Tuning a nanobody against a bacterial PH domain-containing protein

The target was a PH domain-containing protein from Desulfocapsaceae, and the sequence used here may be just one domain of it. The binding site spanned helices, strands and loops, mixing aromatic and aliphatic side chains with acidic residues and accessible backbone.

Target sequence: MKIFIGITQNQEEIQRLLTYQGGTKDSLTELGPFLSQEDALLWLNHLKEKIRNLEELSSMENTSKDGGWYGFTFEQI

Starting nanobody: QVQLQESGGGLVQAGGSLRLSCAASGRVFSIFALGWYRQAPGKERELVATISIGGSTNYADSVRGRFTIARDNAKNTVYLQMNSLNPEDTAVYYCNAHLGVISRRIRFDYWGQGTQVTVSS

Folding the sequences together gives this model.
């Protein structure tokens, strides 16, 4: 069982990542916006320290320097 | 590790006000969603109020308009201002911090030990 985690400025990218990785829609969680990219990274790194089977996905669609940052997780079955 | 410590509970007359505080230890207060829950003797713990990492608030119907949740990230503290208290608000109040539901299988919640609020008629 594999759990994916990431941060992104584009919430629509989350759906594309879910589909590409073969994730289940029922397992998707999203939160945010964080107050800053720094806070989103702190969230990401804190969870990676606590949960051993997380795999980080890199966002490819961050097009705004001033846009909000969102976190997400989902499972691959 | 995150530890939560509530304070500000006590005895108050009906119609009165109290302000609860919950101080968090640890590095990363700003990434938590925060909430207050309460449990009266013989009853299940129930949600009172939540505040998201972005500051959006939500309240149980029984307290809406009377209670206000607020967060102060600089002080690592979340507050519950309780006005117009009545005896049915008597309960142990618990502070909660969480990083969201992770993949519906893993939940990272931290809970305080609780503070007693008693409202006399």
């Amino acid at each position: 069982m594999k759990i994916f985690i990431g941060i992104t400025q584009n919430q629509e990218e989350i759906q594309r990542l879910l589909t590409y990785q073969g994730g289940t829609k029922d397992s998707l969680t999203e939160l945010g916006p964080f107050l800053s990219q720094e806070d989103a990274l702190l969230w990401l790194n804190h969870l990676k320290e606590k949960i051993r089977n997380l795999e980080e996905l890199s966002s490819m669609e961050n097009t705004s320097k001033d846009g909000g940052w969102y976190g997400f997780t989902f499972e691959q079955i | 590790q995150v530890q939560l410590q509530e304070s500000g509970g006590g005895l108050v007359q009906a119609g009165g006000s109290l302000r609860l505080s919950c101080a968090a230890s640890g590095r990363v207060f700003s990434i938590f969603a925060l909430g207050w829950y309460r449990q009266a003797p013989g009853k299940e713990r129930e949600l009172v109020a939540t505040i998201s990492i972005g500051g959006s608030t939500n309240y149980a119907d029984s307290v809406r308009g009377r209670f206000t949740i607020a967060r102060d990230n600089a002080k690592n503290t979340v507050y519950l201002q309780m006005n117009s208290l009545n005896p049915e608000d008597t309960a142990v109040y618990y502070c909660n911090a969480h990083l969201g539901v992770i993949s519906r299988r893993i939940r990272f919640d931290y809970w305080g030990q609780g503070t007693q609020v008693t409202v006399s008629s």

Every structure and binding effect described here was predicted by computer, and none was measured. Each step made one edit to the best design so far. Residues are numbered sequentially along each chain, without an antibody numbering scheme.

1. Given G54W in CDR2, the variant was expected to bind about as well as the starting design. Glycine had only grazed the target's P33. Tryptophan rested against that proline and hydrogen-bonded to its backbone, but the added contact brought no clear benefit, and G54 stayed.

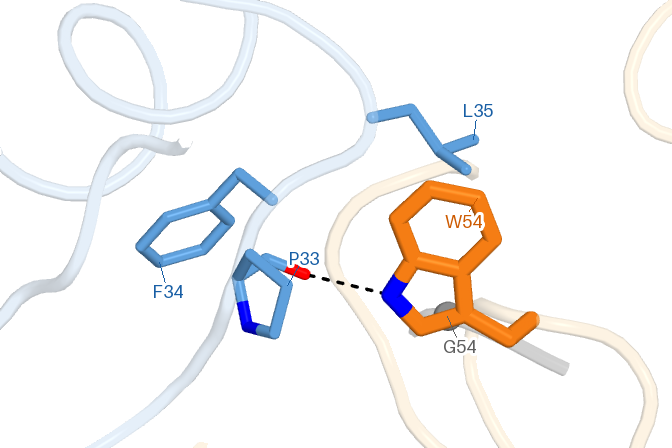
G54W, with the old residue in gray, the new one in orange, and target residues P33, F34 and L35 in blue. Each close-up shows one of several predicted models, with close polar atoms joined by dashes; the discussion ignores those that don't recur across predictions.

2. My guess from the modelling was that G54L left binding essentially unchanged. Leucine also settled against the target's P33, without the hydrogen bond. With two quite different side chains matching glycine, this contact seemed to count for little, and the edit was not kept.

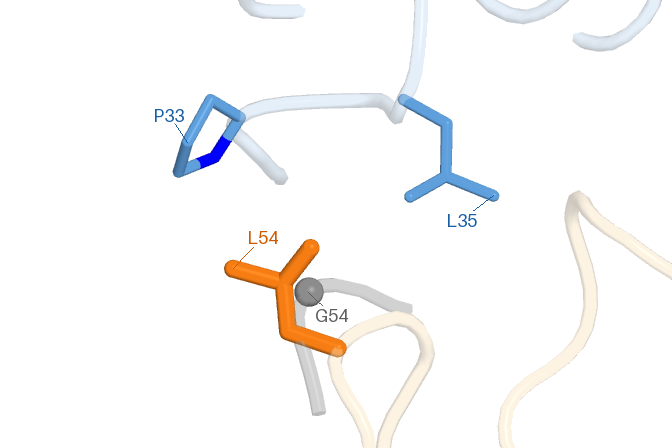
G54L beside target residues P33 and L35.

3. On this prediction, R104N in CDR3 would make binding stronger. Like arginine, asparagine hydrogen-bonded to the backbone of the target's D26 and lay against S27, but its own backbone also bonded to the target's T29. The shorter side chain may have let the loop sit more snugly. This became the best design so far.

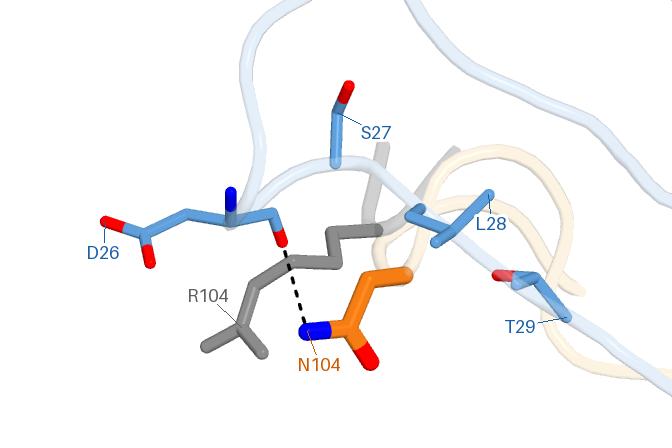
R104N with target residues D26, S27, L28 and T29.

4. Computationally, the binder carrying R105Y in CDR3 bound far less favorably than the best design so far. Arginine had leaned on the target's E75 and formed a salt bridge with it, which neutral tyrosine cannot do. The variant could not be placed reliably, so the lost charge pair was only a likely cause. R105 stayed.

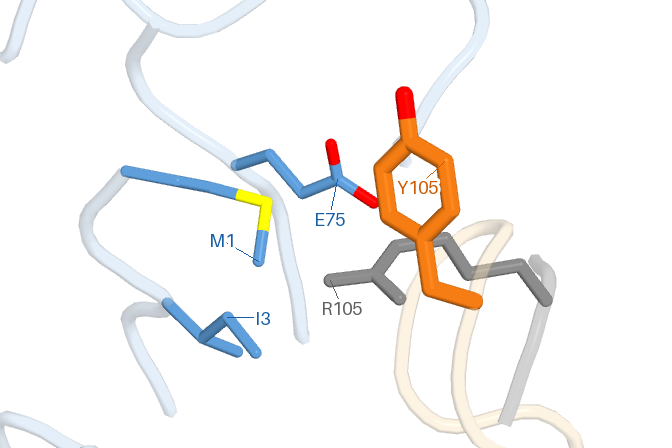
R105Y with target residues M1, I3 and E75.

5. Introduced into CDR3, L99W gave a predicted affinity that was badly compromised. Leucine had nestled among the target's W43, H46, L47 and K50, with a backbone hydrogen bond to W43. Tryptophan lost that bond and the K50 contact, while the binder's I102 and R105 stopped packing against the target's I51 and E75, respectively. The big ring probably displaced the loop, and the edit was dropped.

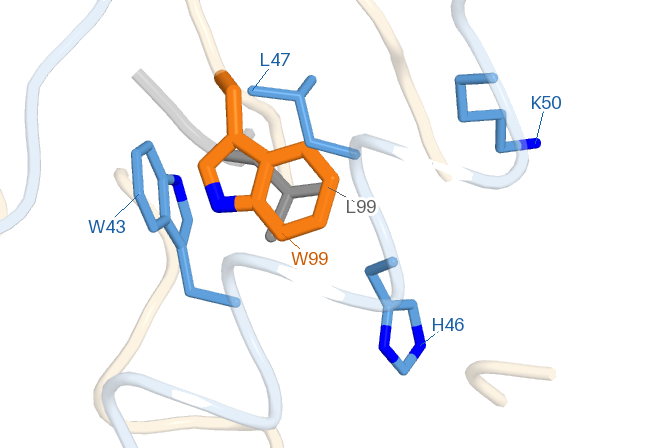
L99W with target residues W43, H46, L47 and K50.

6. Given S103T in CDR3, the variant was expected to fall far short of the best design so far. Threonine kept serine's backbone bond to the target's T73 and its contact with E75, adding packing against I3, T73 and F74 and hydrogen bonds to T29 and E75. Elsewhere, though, the binder lost V28's contact with target L42, N104's with target S27, and Y110's hydrogen bond to target K50. Accommodating the extra methyl may have shifted the whole binder. Serine was retained.

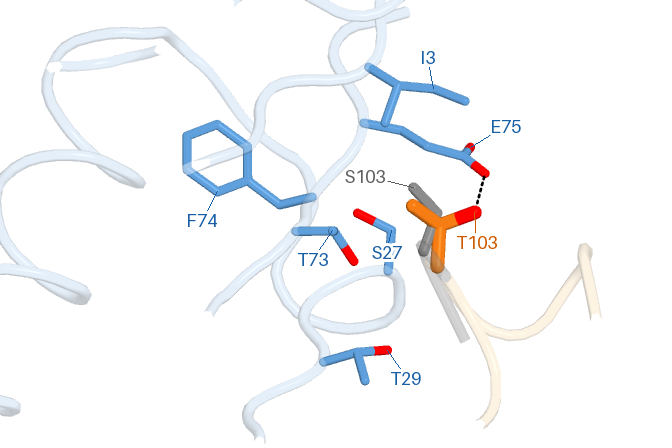
S103T with target residues I3, S27, T29, T73, F74 and E75.

7. My reading of the prediction was that I31Y in CDR1 strengthened binding. Tyrosine preserved isoleucine's packing against the target's F34, D39, L42 and W43, and also reached H46, touching it and forming a hydrogen bond. The binder's R27 engaged H46 too and gained a salt bridge to the target's E49, although V28 and Y110 lost their respective contacts with target L42 and K50. A ring with a polar tip seemed well suited to this largely hydrophobic patch edged by histidine. I31Y was carried forward alongside R104N.

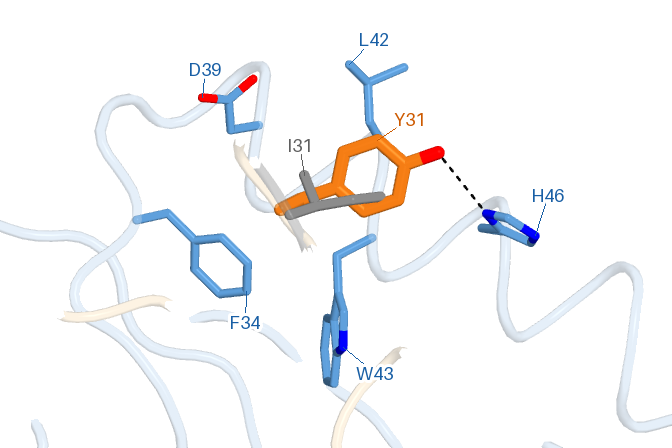
I31Y with target residues F34, D39, L42, W43 and H46.

8. On this prediction, L99F in CDR3 would make binding much weaker. Phenylalanine still met the target's W43, H46 and L47 but, like tryptophan, lost the backbone bond to W43. Other contacts rearranged, with the binder's I102 leaving target L47 and meeting E75. Both failures suggested that an aromatic ring fits poorly here, and leucine stayed.

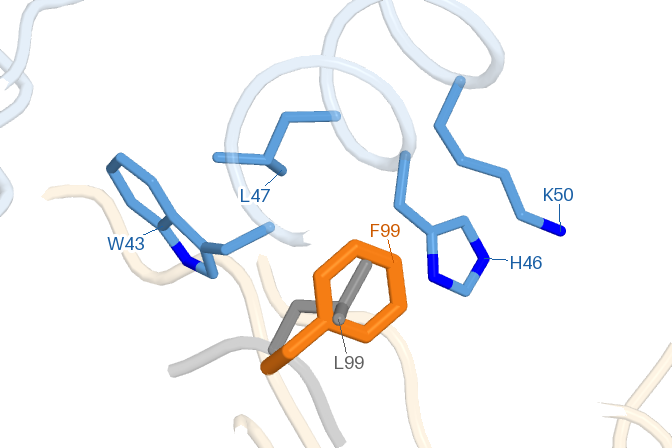
L99F with target residues W43, H46, L47 and K50.

9. Computationally, the binder carrying Y31N in CDR1 bound much less well than the best design so far. Tyrosine had stretched across the target from F34 to H46, a surface that small, polar asparagine probably could not cover. No dependable bound structure emerged to check this, and the edit was discarded.

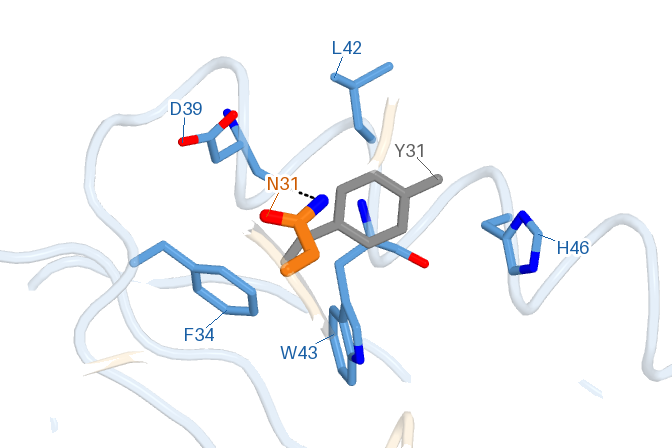
Y31N with target residues F34, D39, L42, W43 and H46.

10. Introduced into CDR1, F32D sharply reduced the predicted affinity. Phenylalanine had rested on the target's H46, whereas aspartate found no lasting partner. The binder's Y31 also came away from target F34 and D39, and L99 lost its bond to target W43. Some new CDR3 packing did not compensate. F32, which may have braced these neighbors, was kept.

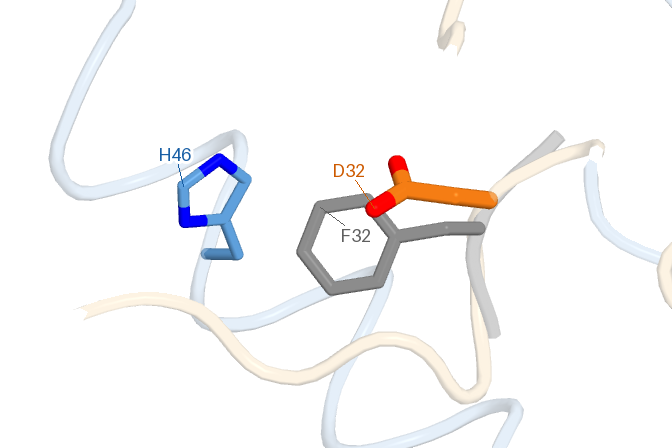
F32D beside target residue H46.

11. Given F108Y in CDR3, the variant was expected to roughly equal the best design so far. Both rings lay against the target's L47, K50 and I51. The added hydroxyl made no hydrogen bond to the target, and the binder's R27 lost its bond to target H46 at little apparent cost. F108 remained.

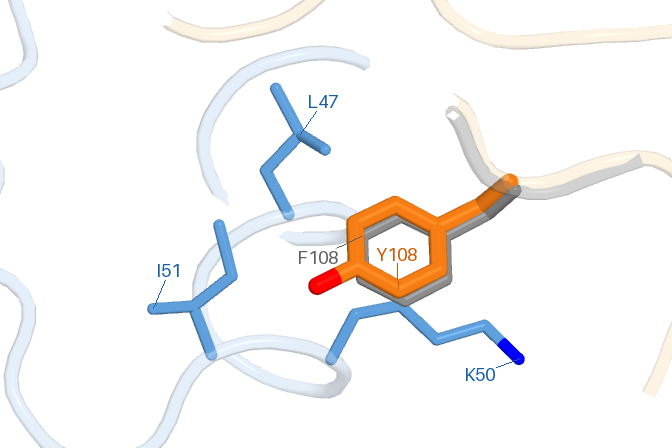
F108Y with target residues L47, K50 and I51.

12. My guess from the computed result was that I102T in CDR3 weakened binding. Isoleucine had packed against the target's L47 and T73, while threonine merely brushed T29. The binder's S103 and N104 lost their backbone bonds to target T29, and R105 its packing against target E75. The smaller, more polar residue apparently removed a hydrophobic anchor for the loop, so I102 stayed.

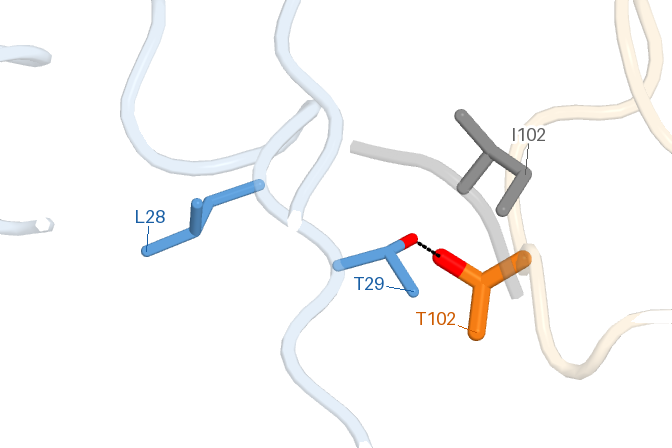
I102T near target residues L28 and T29, with the old binder laid onto the new pose.

13. On this prediction, Y31Q in CDR1 would make binding far weaker. Glutamine is longer than asparagine and can hydrogen-bond, but it lacks the ring that had covered the target's F34, L42 and W43. That explanation remained tentative, because the variant's position on the target was uncertain. Tyrosine was retained.

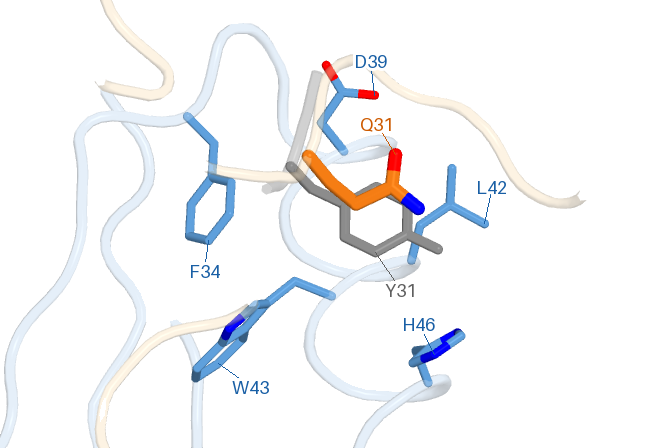
Y31Q with target residues F34, D39, L42, W43 and H46.

14. Computationally, the binder carrying I106L in CDR3 bound comparably to the best design so far. Isoleucine had only skimmed the target's I3, and leucine made similarly faint contact with I3 and I51. Little seemed to depend on the side chain's branching, and the edit was not kept.

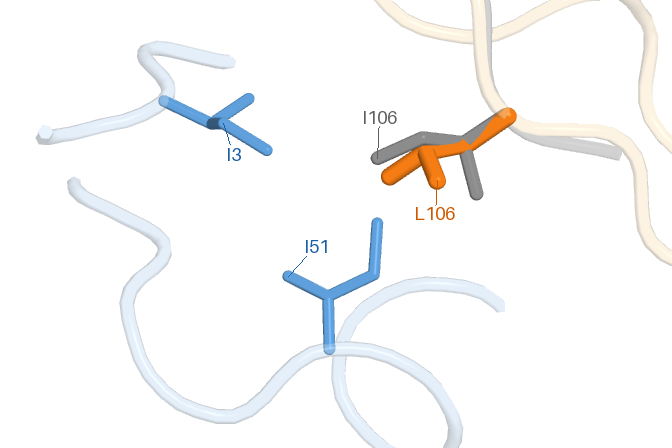
I106L with target residues I3 and I51.

15. Introduced into CDR1, S30D gave a modelled affinity that was severely compromised. Serine had hydrogen-bonded to the target's D39, and aspartate instead put one negative charge against another. The binder's R27 also lost its hold on target H46 and E49. Repulsion was the likely cause, and S30 stayed.

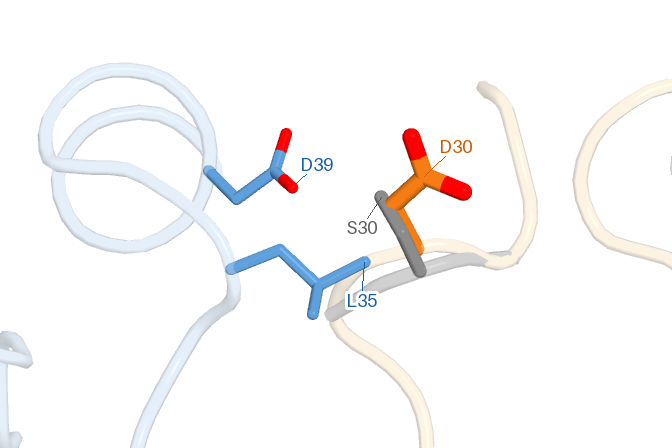
S30D with target residues L35 and D39.

16. Given Y31M in CDR1, the variant was expected to bind far more weakly than the best design so far. Methionine still touched the target's L42, W43 and H46, but gave up F34, D39 and the hydrogen bond to H46. The binder's R27 let go of target H46 and E49 as well. A flexible hydrophobic chain seemed a poor substitute for tyrosine, and the edit was dropped.

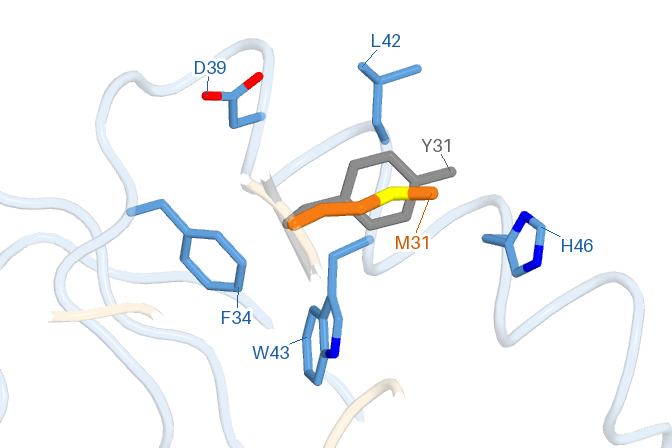
Y31M with target residues F34, D39, L42, W43 and H46.

17. My reading of the prediction was that V28L in CDR1 greatly weakened binding. Valine had made only glancing contact with the target's L42, and the leucine variant yielded no trustworthy pose. The contacts did not explain so large a loss. V28 was kept.

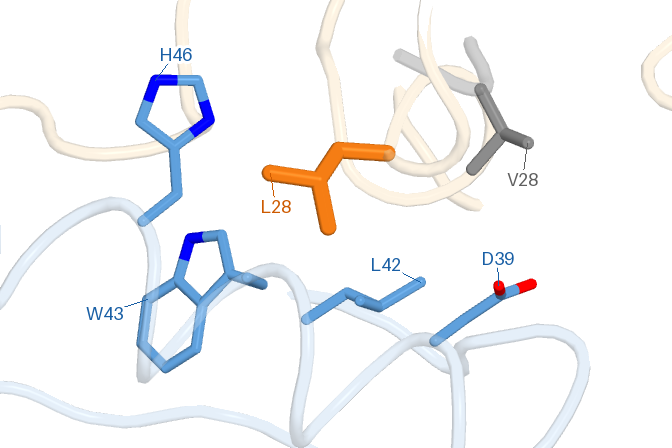
V28L near target residues D39, L42, W43 and H46, with the variant laid onto the earlier design's pose.

The best design overall combined I31Y and R104N. It was predicted to bind far better than the starting nanobody, with moderate confidence in its modelled interface.

Final sequence: QVQLQESGGGLVQAGGSLRLSCAASGRVFSYFALGWYRQAPGKERELVATISIGGSTNYADSVRGRFTIARDNAKNTVYLQMNSLNPEDTAVYYCNAHLGVISNRIRFDYWGQGTQVTVSS

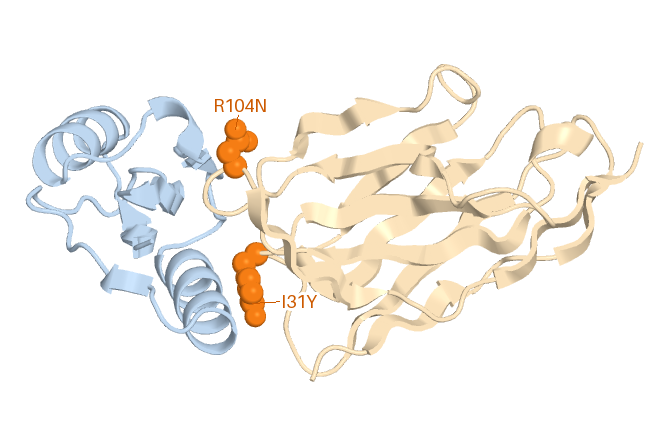
The final complex, with the target in pale blue, the binder in pale orange, and the side chains changed by I31Y and R104N as orange spheres.

Against the target's helix from D39 to K50, the predictions favored tyrosine at binder position 31, supplying both broad packing and a hydrogen bond to target H46. Around it on the binder, they favored a neutral hydrogen-bonding serine at 30, phenylalanine at 32, leucine at 99, and either phenylalanine or tyrosine at 108.

Along CDR3, the preferred pattern was hydrophobic isoleucine at 102, small serine at 103, asparagine at 104 and positively charged arginine at 105. This stretch made backbone hydrogen bonds to the target's T29 and T73 and a salt bridge to its E75. Edits at binder positions 54 and 106 made little predicted difference.

The predictions argued against aspartate at binder positions 30 and 32, nonaromatic replacements for Y31, aromatic rings at 99, a smaller polar residue at 102, and trading the charge at 105 for tyrosine. Even one extra carbon at 28 or 103 was heavily disfavored.